# Fitting a minibinder to a Deferribacter DUF3783 protein

On the DUF3783 domain-containing protein from Deferribacter, helices and strands form a hydrophobic patch, bordered by loops and a long helix rich in charged side chains. A three-helix minibinder of 64 residues covers this surface. All structures and binding outcomes here are computed predictions, not measurements.

Target sequence: MRTTKILVCGMGEIEFGALCKMCEKEKFDEPVIVFEGHKDLLVKDLLKFQPDVENKKATKERMILFNDMPQQEIIRFIETYKKYGFPKPLFCVVTEHNVEWSIEYLLSHLVKEREEVERYHRMRQKR

Starting binder: MEEPEPYYTPEEVRRVFRSVYAWVRSLGMEELFDEMEEIRRRTRNPHASVRLFYQLILDRLWDE

In silico complex, binder last:
């Protein structure tokens, strides 16, 4: 049974359909969308199976999560994704640590950590 | 649903950092090492550091 290699948050169904077409054409694994209704589920469970949910609204944050994917394929994905004109997402790689987290918990940490580092960077550069 | 941070072993931390630093080196992005070391000094959680390292690397690739 195959485990998902690409989880996506923060896309509507039309935009996700375009991403699926990109992945098919460019020979990436089929991505799996995560909706608001999935936010309390664990990354490890969603990598194996996406249950049907009633709330199919996009999450607030756009994220692309890579799982068990060679470094060269991650690079190729990012270059291709950008060329197709998709908006910049938060990028994340599955680890033995974060795979145990819910999607909501993961997203909240990524946003908070990134904002703190970016704020620090801007303050030091603006002197 | 609250989940505490998992226990970190020193060996696990070294392995993860080694893998990420090797990736940066293989990409020819050694200029990132200074920023990565600053992140390590500021961030107490090594797994949080790794998450930021991945964001940093992939964002640099985006900015091509």
């Amino acid at each position: 049974m195959r485990t998902t290699k690409i989880l996506v948050c923060g896309m509507g169904e039309i935009e996700f359909g375009a991403l699926c077409k990109m992945c098919e054409k460019e020979k990436f694994d089929e991505p799996v969308i995560v909706f608001e209704g999935h936010k309390d589920l664990l990354v490890k469970d969603l990598l194996k199976f996406q249950p049907d949910v009633e709330n199919k609204k996009a999450t607030k944050e756009r994220m692309i999560l890579f799982n068990d994917m060679p470094q060269q394929e991650i690079i190729r994905f990012i270059e291709t994704y950008k060329k197709y004109g998709f908006p910049k997402p938060l990028f994340c790689v599955v680890t033995e640590h974060n795979v145990e987290w819910s999607i909501e918990y993961l997203l909240s940490h990524l946003v908070k950590e990134r904002e703190e580092v970016e704020r620090y960077h801007r303050m030091r550069q603006k002197r | 649903m609250e989940e505490p941070e998992p226990y970190y072993t020193p060996e696990e931390v070294r392995r993860v950092f080694r893998s990420v630093y090797a990736w940066v080196r293989s990409l020819g992005m050694e200029e990132l090492f200074d920023e990565m070391e600053e992140i390590r000094r500021r961030t107490r959680n090594p797994h949080a550091s790794v998450r930021l390292f991945y964001q940093l690397i992939l964002d640099r690739l985006w900015d091509e």

Positions up to 64 refer below to the binder, and higher numbers to the target. Each mutant is built on the template, the best design so far, and compared with it. Mutations carry forward only when a mutant becomes the new template.

## 1. P6G, T43S and H47A

P6 grazes the target's H97, H47 packs against it, and T43 has no steady partner. For these mutations together, the predicted verdict is neutral. G6 loses contact and A47 only brushes H97, suggesting that this packing is dispensable.

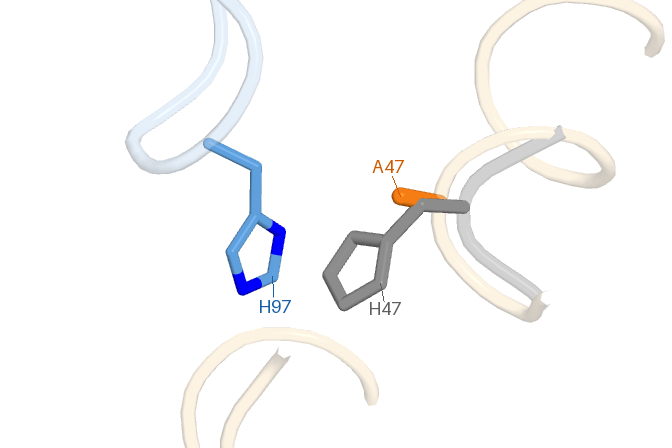
H47A is shown beside H97, with the old side chain gray, the new one orange and the target residue blue. Only one of the repeated predictions is pictured each time, with dashes for its possible hydrogen bonds; some don't hold up in repeat predictions, and the text doesn't count them.

## 2. A48R and E64R

A48, in helix 3, lightly touches target E113, while terminal E64 grazes K82. Carrying both arginines, the binder is expected to attach more firmly, and it becomes the template. R48 forms a salt bridge with E116, and R64 a backbone hydrogen bond with K82. A long cation plausibly suits the acidic patch, though either mutation could be responsible.

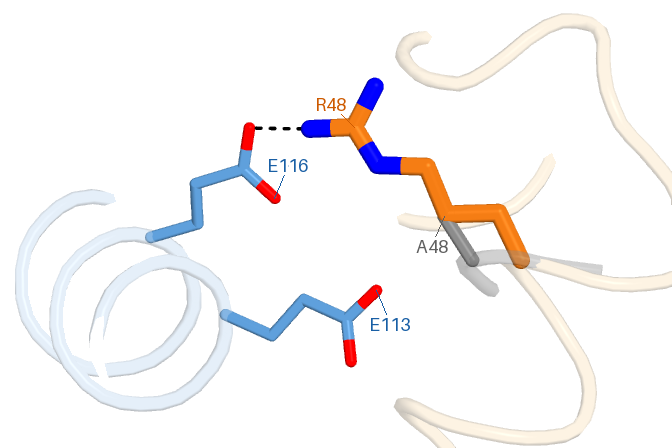
A48R is shown with target E113 and E116.

## 3. L27M, R51Q and W62D

L27 rests on target I75, R51 engages H97, W101 and E113, and W62 nestles among Y81, K82, P87, K88 and F91. Versus the template, this mutant is predicted to bind far worse. No reliable binding arrangement emerges. Placing a carboxylate in a largely nonpolar pocket and removing the R51 salt bridge are both plausible causes.

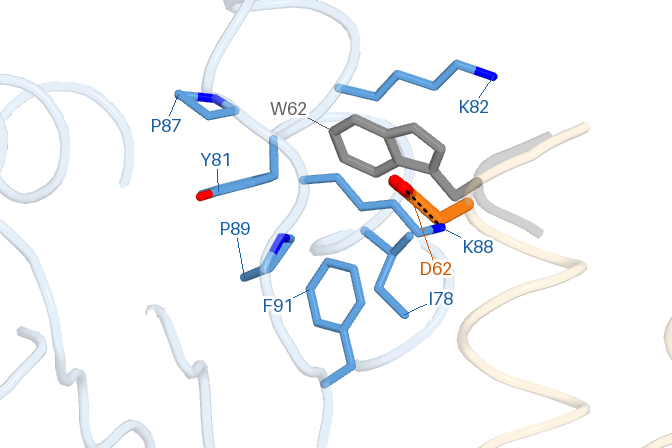
W62D is shown with target residues including Y81, K82, K88 and F91.

## 4. W23I

W23, in helix 1, lies across target Q71, I74 and I75. The modelled reading of W23I is a probable loss in affinity. Isoleucine keeps only Q71, and binder L61 also loses I75. The shorter, beta-branched side chain seems unable to keep I75 covered.

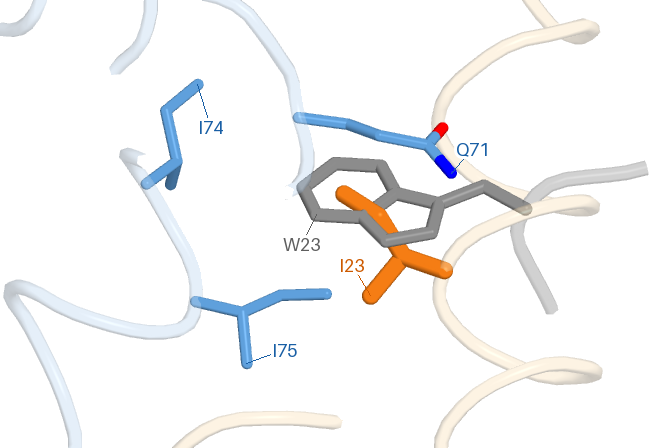
W23I is shown with target Q71, I74 and I75.

## 5. W62F

W62, near the end of helix 3, occupies the target pocket around Y81, P87 and F91. The computed effect of W62F on binding is favorable, making this the template. Phenylalanine trades P87 for I78 and keeps the backbone hydrogen bond to K82. The smaller ring probably fits better against I78. Elsewhere, binder Y8 and Q55 gain hydrogen bonds.

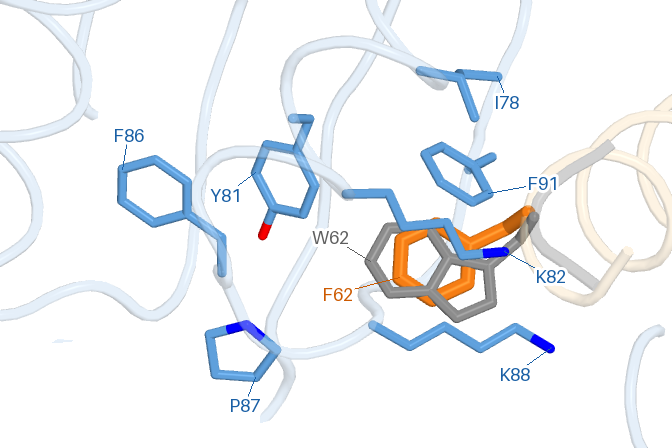
W62F is shown with target residues including I78, Y81, P87 and F91.

## 6. D34W, R42A and H47T

In helix 2, D34 grazes target R124 and R42 lies against Y120 and M123, while H47 in helix 3 meets H97. Once these mutations are introduced, the modelled interaction persists essentially unaltered. W34 packs against R124, A42 retains Y120, and T47 retains H97. These sites appear to accept quite different side chains.

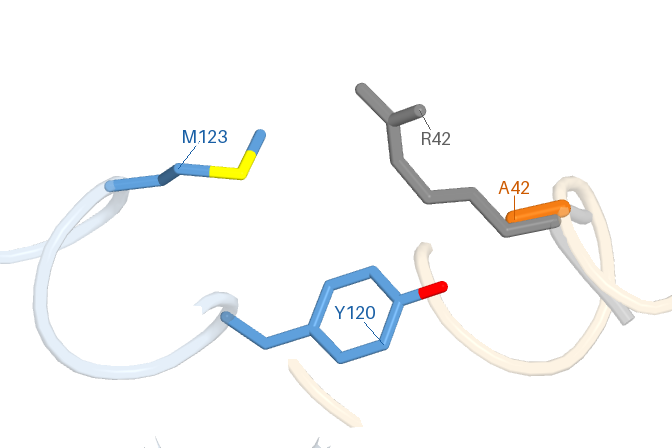
R42A is shown with target Y120 and M123.

## 7. Q55A, L61V and F62K

Q55 hydrogen-bonds to the backbone of target L110, L61 covers I75 and I78, and F62 fills its pocket. The predicted verdict on this trio is strongly unfavorable. The binder cannot be placed with confidence. Losing a hydrogen bond, shortening a hydrophobe and burying a charge could all contribute.

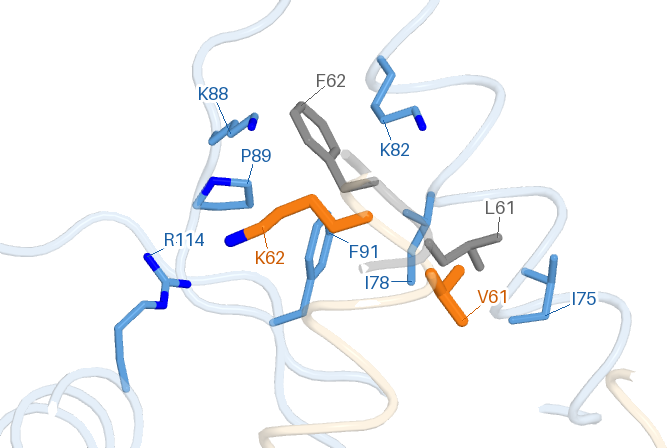
F62K and L61V are shown with target residues including I75, I78, K88 and F91.

## 8. E3T, E38N and R60K

E3 skims target W101 and Y105, E38 leans on R124, and R60 hydrogen-bonds to H121. With these mutations, the binder is expected to attach about as firmly. None of the replacements holds a steady contact, so the original interactions probably contribute little.

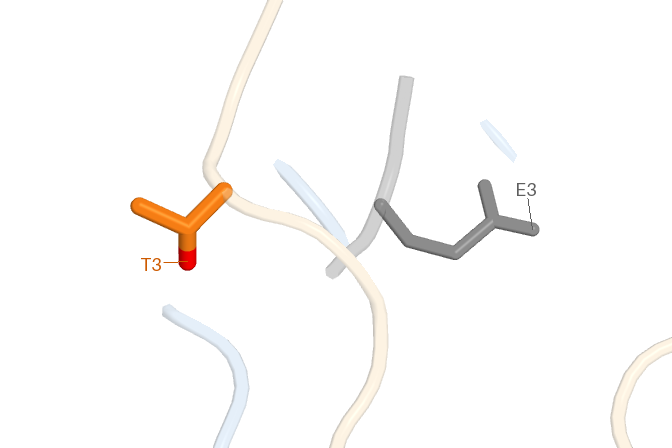
E3T is shown with the old binder overlaid on the new pose and no target residue near enough to draw.

## 9. E2P

E2, in the N-terminal loop, has no lasting target contact. Against the template, E2P is predicted to bind equally well. Proline also finds no partner, which likely explains the tolerance. A new salt bridge from binder R64 to target E79 brings no evident benefit.

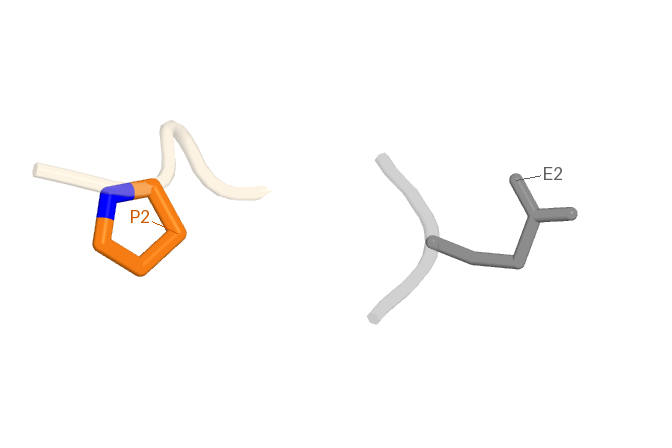
E2P is shown with the old binder superposed on the new pose and no target residue within drawing range.

## 10. L58F and D59S

L58, in helix 3, contacts target F66, I74, I78 and F91, while D59 touches K88 and pairs with R114. The calculation suggests probably no real difference in affinity. F58 loses F66 but reaches C92 and V93. S59 hydrogen-bonds to K88 and gives up the R114 salt bridge, so broader packing may offset lost charge pairing.

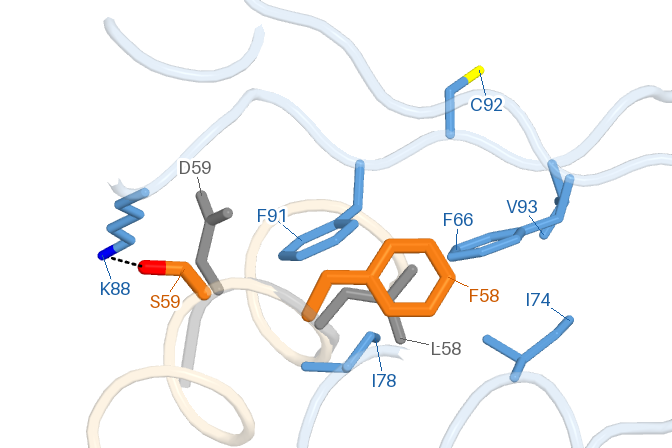
L58F and D59S are shown with target residues including I74, K88, F91 and V93.

## 11. E2F, P6A and W23F

E2 has no steady partner, P6 rests on target H97, and W23 now covers Q71 and I75. The predicted effect of these mutations is neutral. F2 stays unengaged and A6 only grazes H97. Unlike isoleucine, F23 preserves both contacts, supporting the idea that reaching I75 matters.

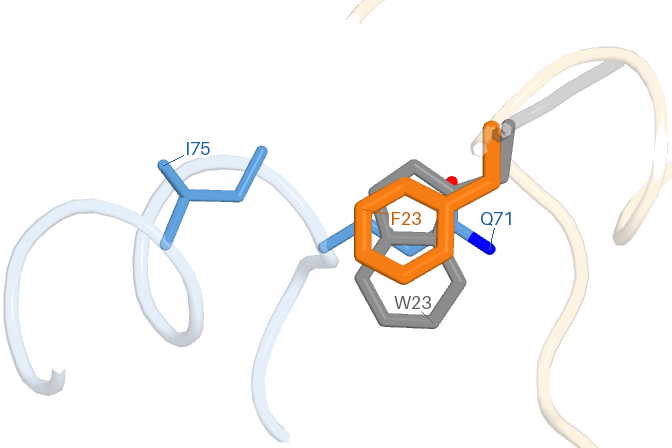
W23F is shown with target Q71 and I75.

## 12. D59M and D63Y

D59 and D63 form salt bridges with target R114 and K88, respectively. Once both are replaced, the modelled interaction weakens. Both new residues pack against K88, and Y63 hydrogen-bonds to it, but the salt bridges disappear. Neutral contacts apparently cannot replace both acids beside this basic patch.

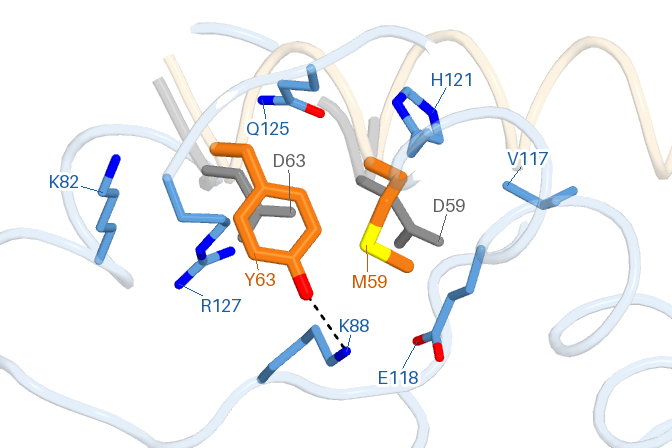
D59M and D63Y are shown with target residues including K82, K88, V117 and H121.

## 13. E3P, W23M and H47A

E3 brushes target W101 and Y105, W23 covers Q71 and I75, and H47 meets H97. The computed verdict is favorable, and this mutant becomes the template. P3 and neighboring E2 settle against Y105, M23 keeps Q71 and I75, and A47 leaves the interface. Binder S19 gains a backbone hydrogen bond with Q71. Proline may steady the loop while flexible methionine adapts to the surface, but their contributions are not separated.

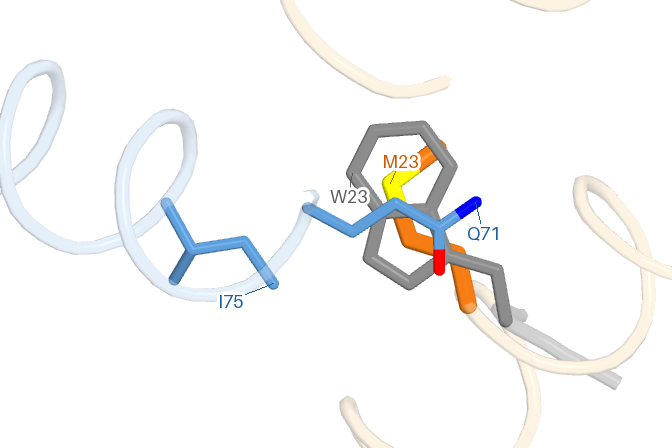
W23M is shown with target Q71 and I75.

## 14. E5D

E5 is a loop residue without a stable target contact. Carrying E5D, the binder is expected to hold with equal firmness. Aspartate keeps the charge and is likewise unengaged, so its shorter length probably matters little.

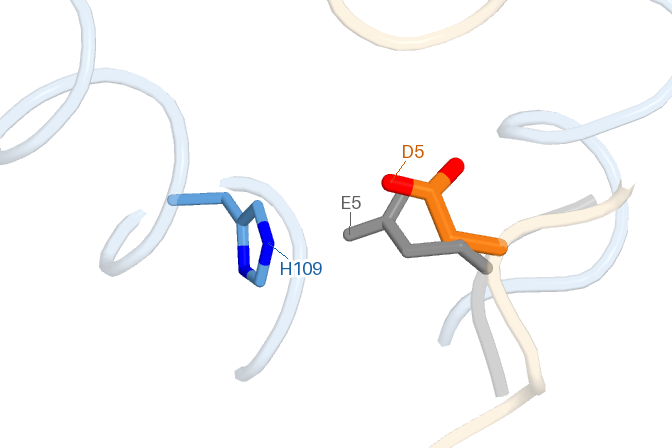
E5D is shown with target H109.

## 15. Y54E, D59S and F62W

Y54 covers target V93, D59 pairs with R114, and F62 reaches I78 in its pocket. Compared with the template, this mutant is predicted to bind much worse. E54 puts a charge against nonpolar V93, S59 hydrogen-bonds to K88 but loses R114, and W62 loses I78. Desolvating glutamate may be costly, compounded by the lost salt bridge and the return to a less favored ring.

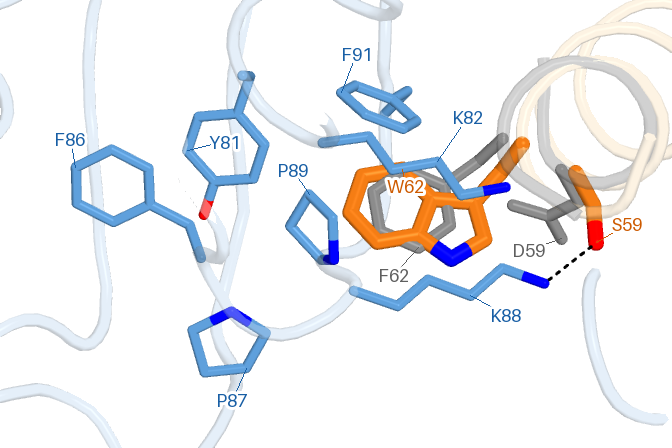
F62W and D59S are shown with target residues including Y81, K88, P89 and F91.

## 16. E2Q, R51E and L58Q

E2 touches target Y105, R51 lies on W101 and pairs with E113, and L58 contacts I74, I78 and F91. The modelled reading is probably a large loss in affinity. Q2 only grazes Y105. E51 hydrogen-bonds to H109 but faces the like charge of E113, while Q58 loses I74. Repulsion and a polar amide in the hydrophobic patch are the likely culprits.

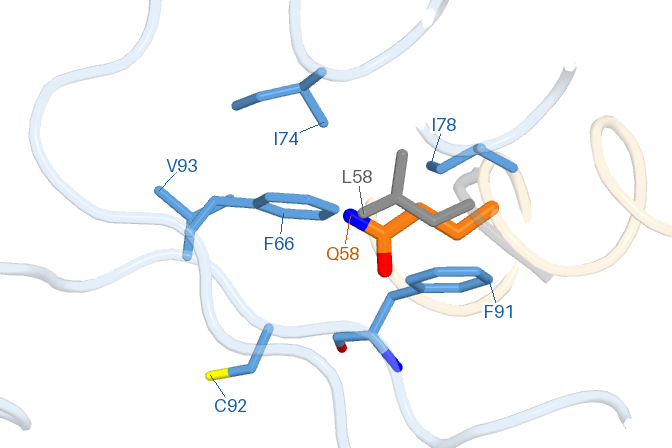
L58Q is shown with target residues including I74, I78 and F91.

## 17. S26R, L52M and L58F

S26, in helix 1, grazes target Q72; L52 lies along E113, E116 and V117; and L58 covers I74, I78 and F91. Their replacement has a favorable predicted effect, giving a new template. R26 hydrogen-bonds to Q71, M52 keeps leucine's partners, and F58 adds V93. Unlike in mutant 10, D59 remains, so broader packing may now pay off, although the gain belongs to the trio.

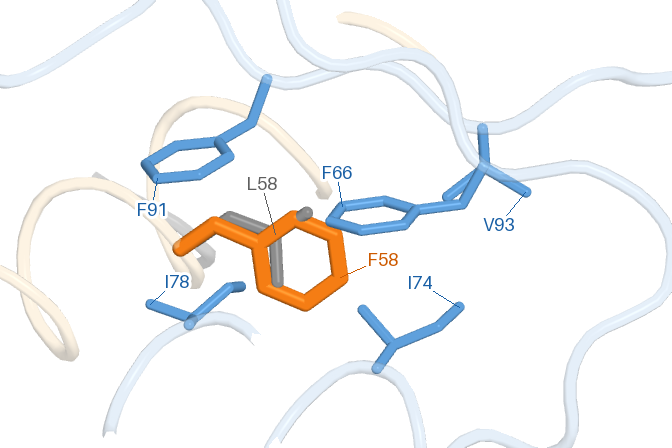
L58F is shown with target F66, I74, I78, F91 and V93.

## 18. Y7Q, V20L and P46S

Y7 skims target H97, V20 skims Q71, and P46 lacks a steady partner. With these mutations introduced, the computed interaction stays much the same. Q7 and S46 make no lasting contact and L20 still only brushes Q71, suggesting peripheral roles.

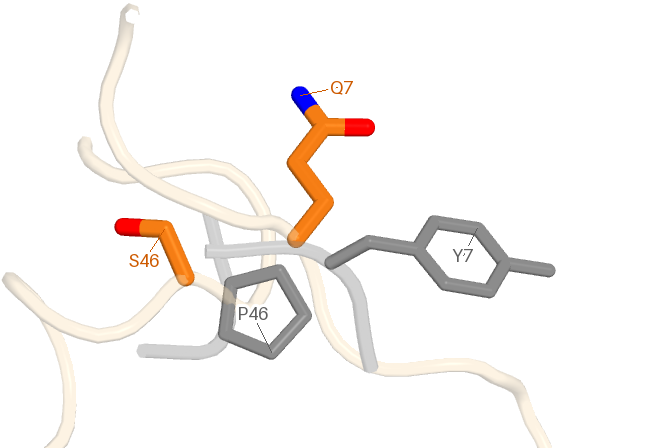
Y7Q and P46S are shown with the old binder overlaid on the new pose and no target residue near enough to draw.

## 19. F62L

F62 contacts target I78, Y81, K82, K88 and F91. For F62L, the predicted verdict is neutral. Leucine loses Y81 and the backbone hydrogen bond to K82 but keeps the remaining packing. A hydrophobe that reaches I78 seems sufficient, even without a ring.

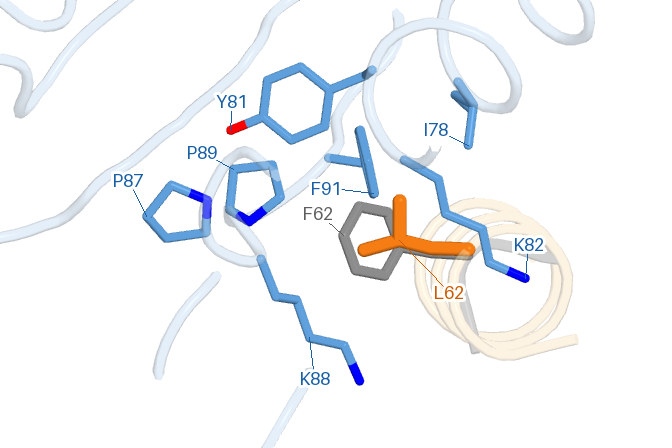
F62L is shown with target residues including I78, Y81, K82 and F91.

## What the target asks of a binder

The best design is mutant 17, predicted to bind far better than the starting binder. It carries E3P, W23M, S26R, H47A, A48R, L52M, L58F, W62F and E64R.

Final binder: MEPPEPYYTPEEVRRVFRSVYAMVRRLGMEELFDEMEEIRRRTRNPARSVRMFYQLIFDRLFDR

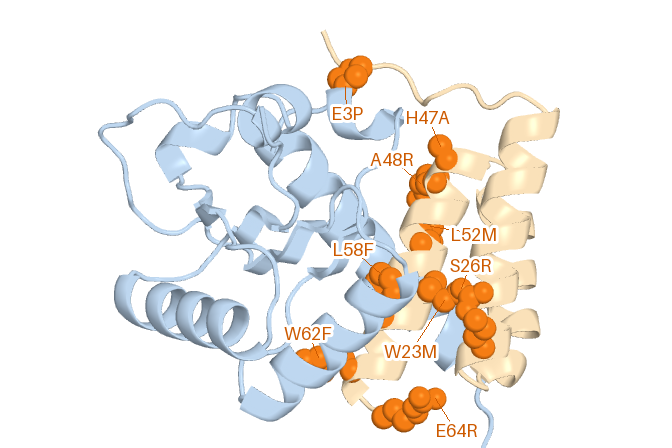
The final complex is shown with the target pale blue, the binder pale orange and side chains that differ from the start as orange spheres.

The predictions favor an interface carried by helix 3. Binder Y54, F58, L61 and F62 cover the hydrophobic patch formed by target I74, I75, I78, F91 and V93. Position 58 accepts leucine or phenylalanine, and position 62 prefers phenylalanine to tryptophan, with leucine about as good as phenylalanine. From helix 1, position 23 is best served by methionine or an aromatic ring that reaches I75.

Around this core, the models favor complementary charges: arginines at 48 and 51 facing target E113 and E116, and aspartates at 59 and 63 facing R114 and K88. The sampled positions in the N-terminal loop and helix 2 are more forgiving.

Although most were tested only in combination, the predictions argue against charged or strongly polar replacements at 54, 58 and 62, an acid at 51, isoleucine at 23, and removing both acids at 59 and 63.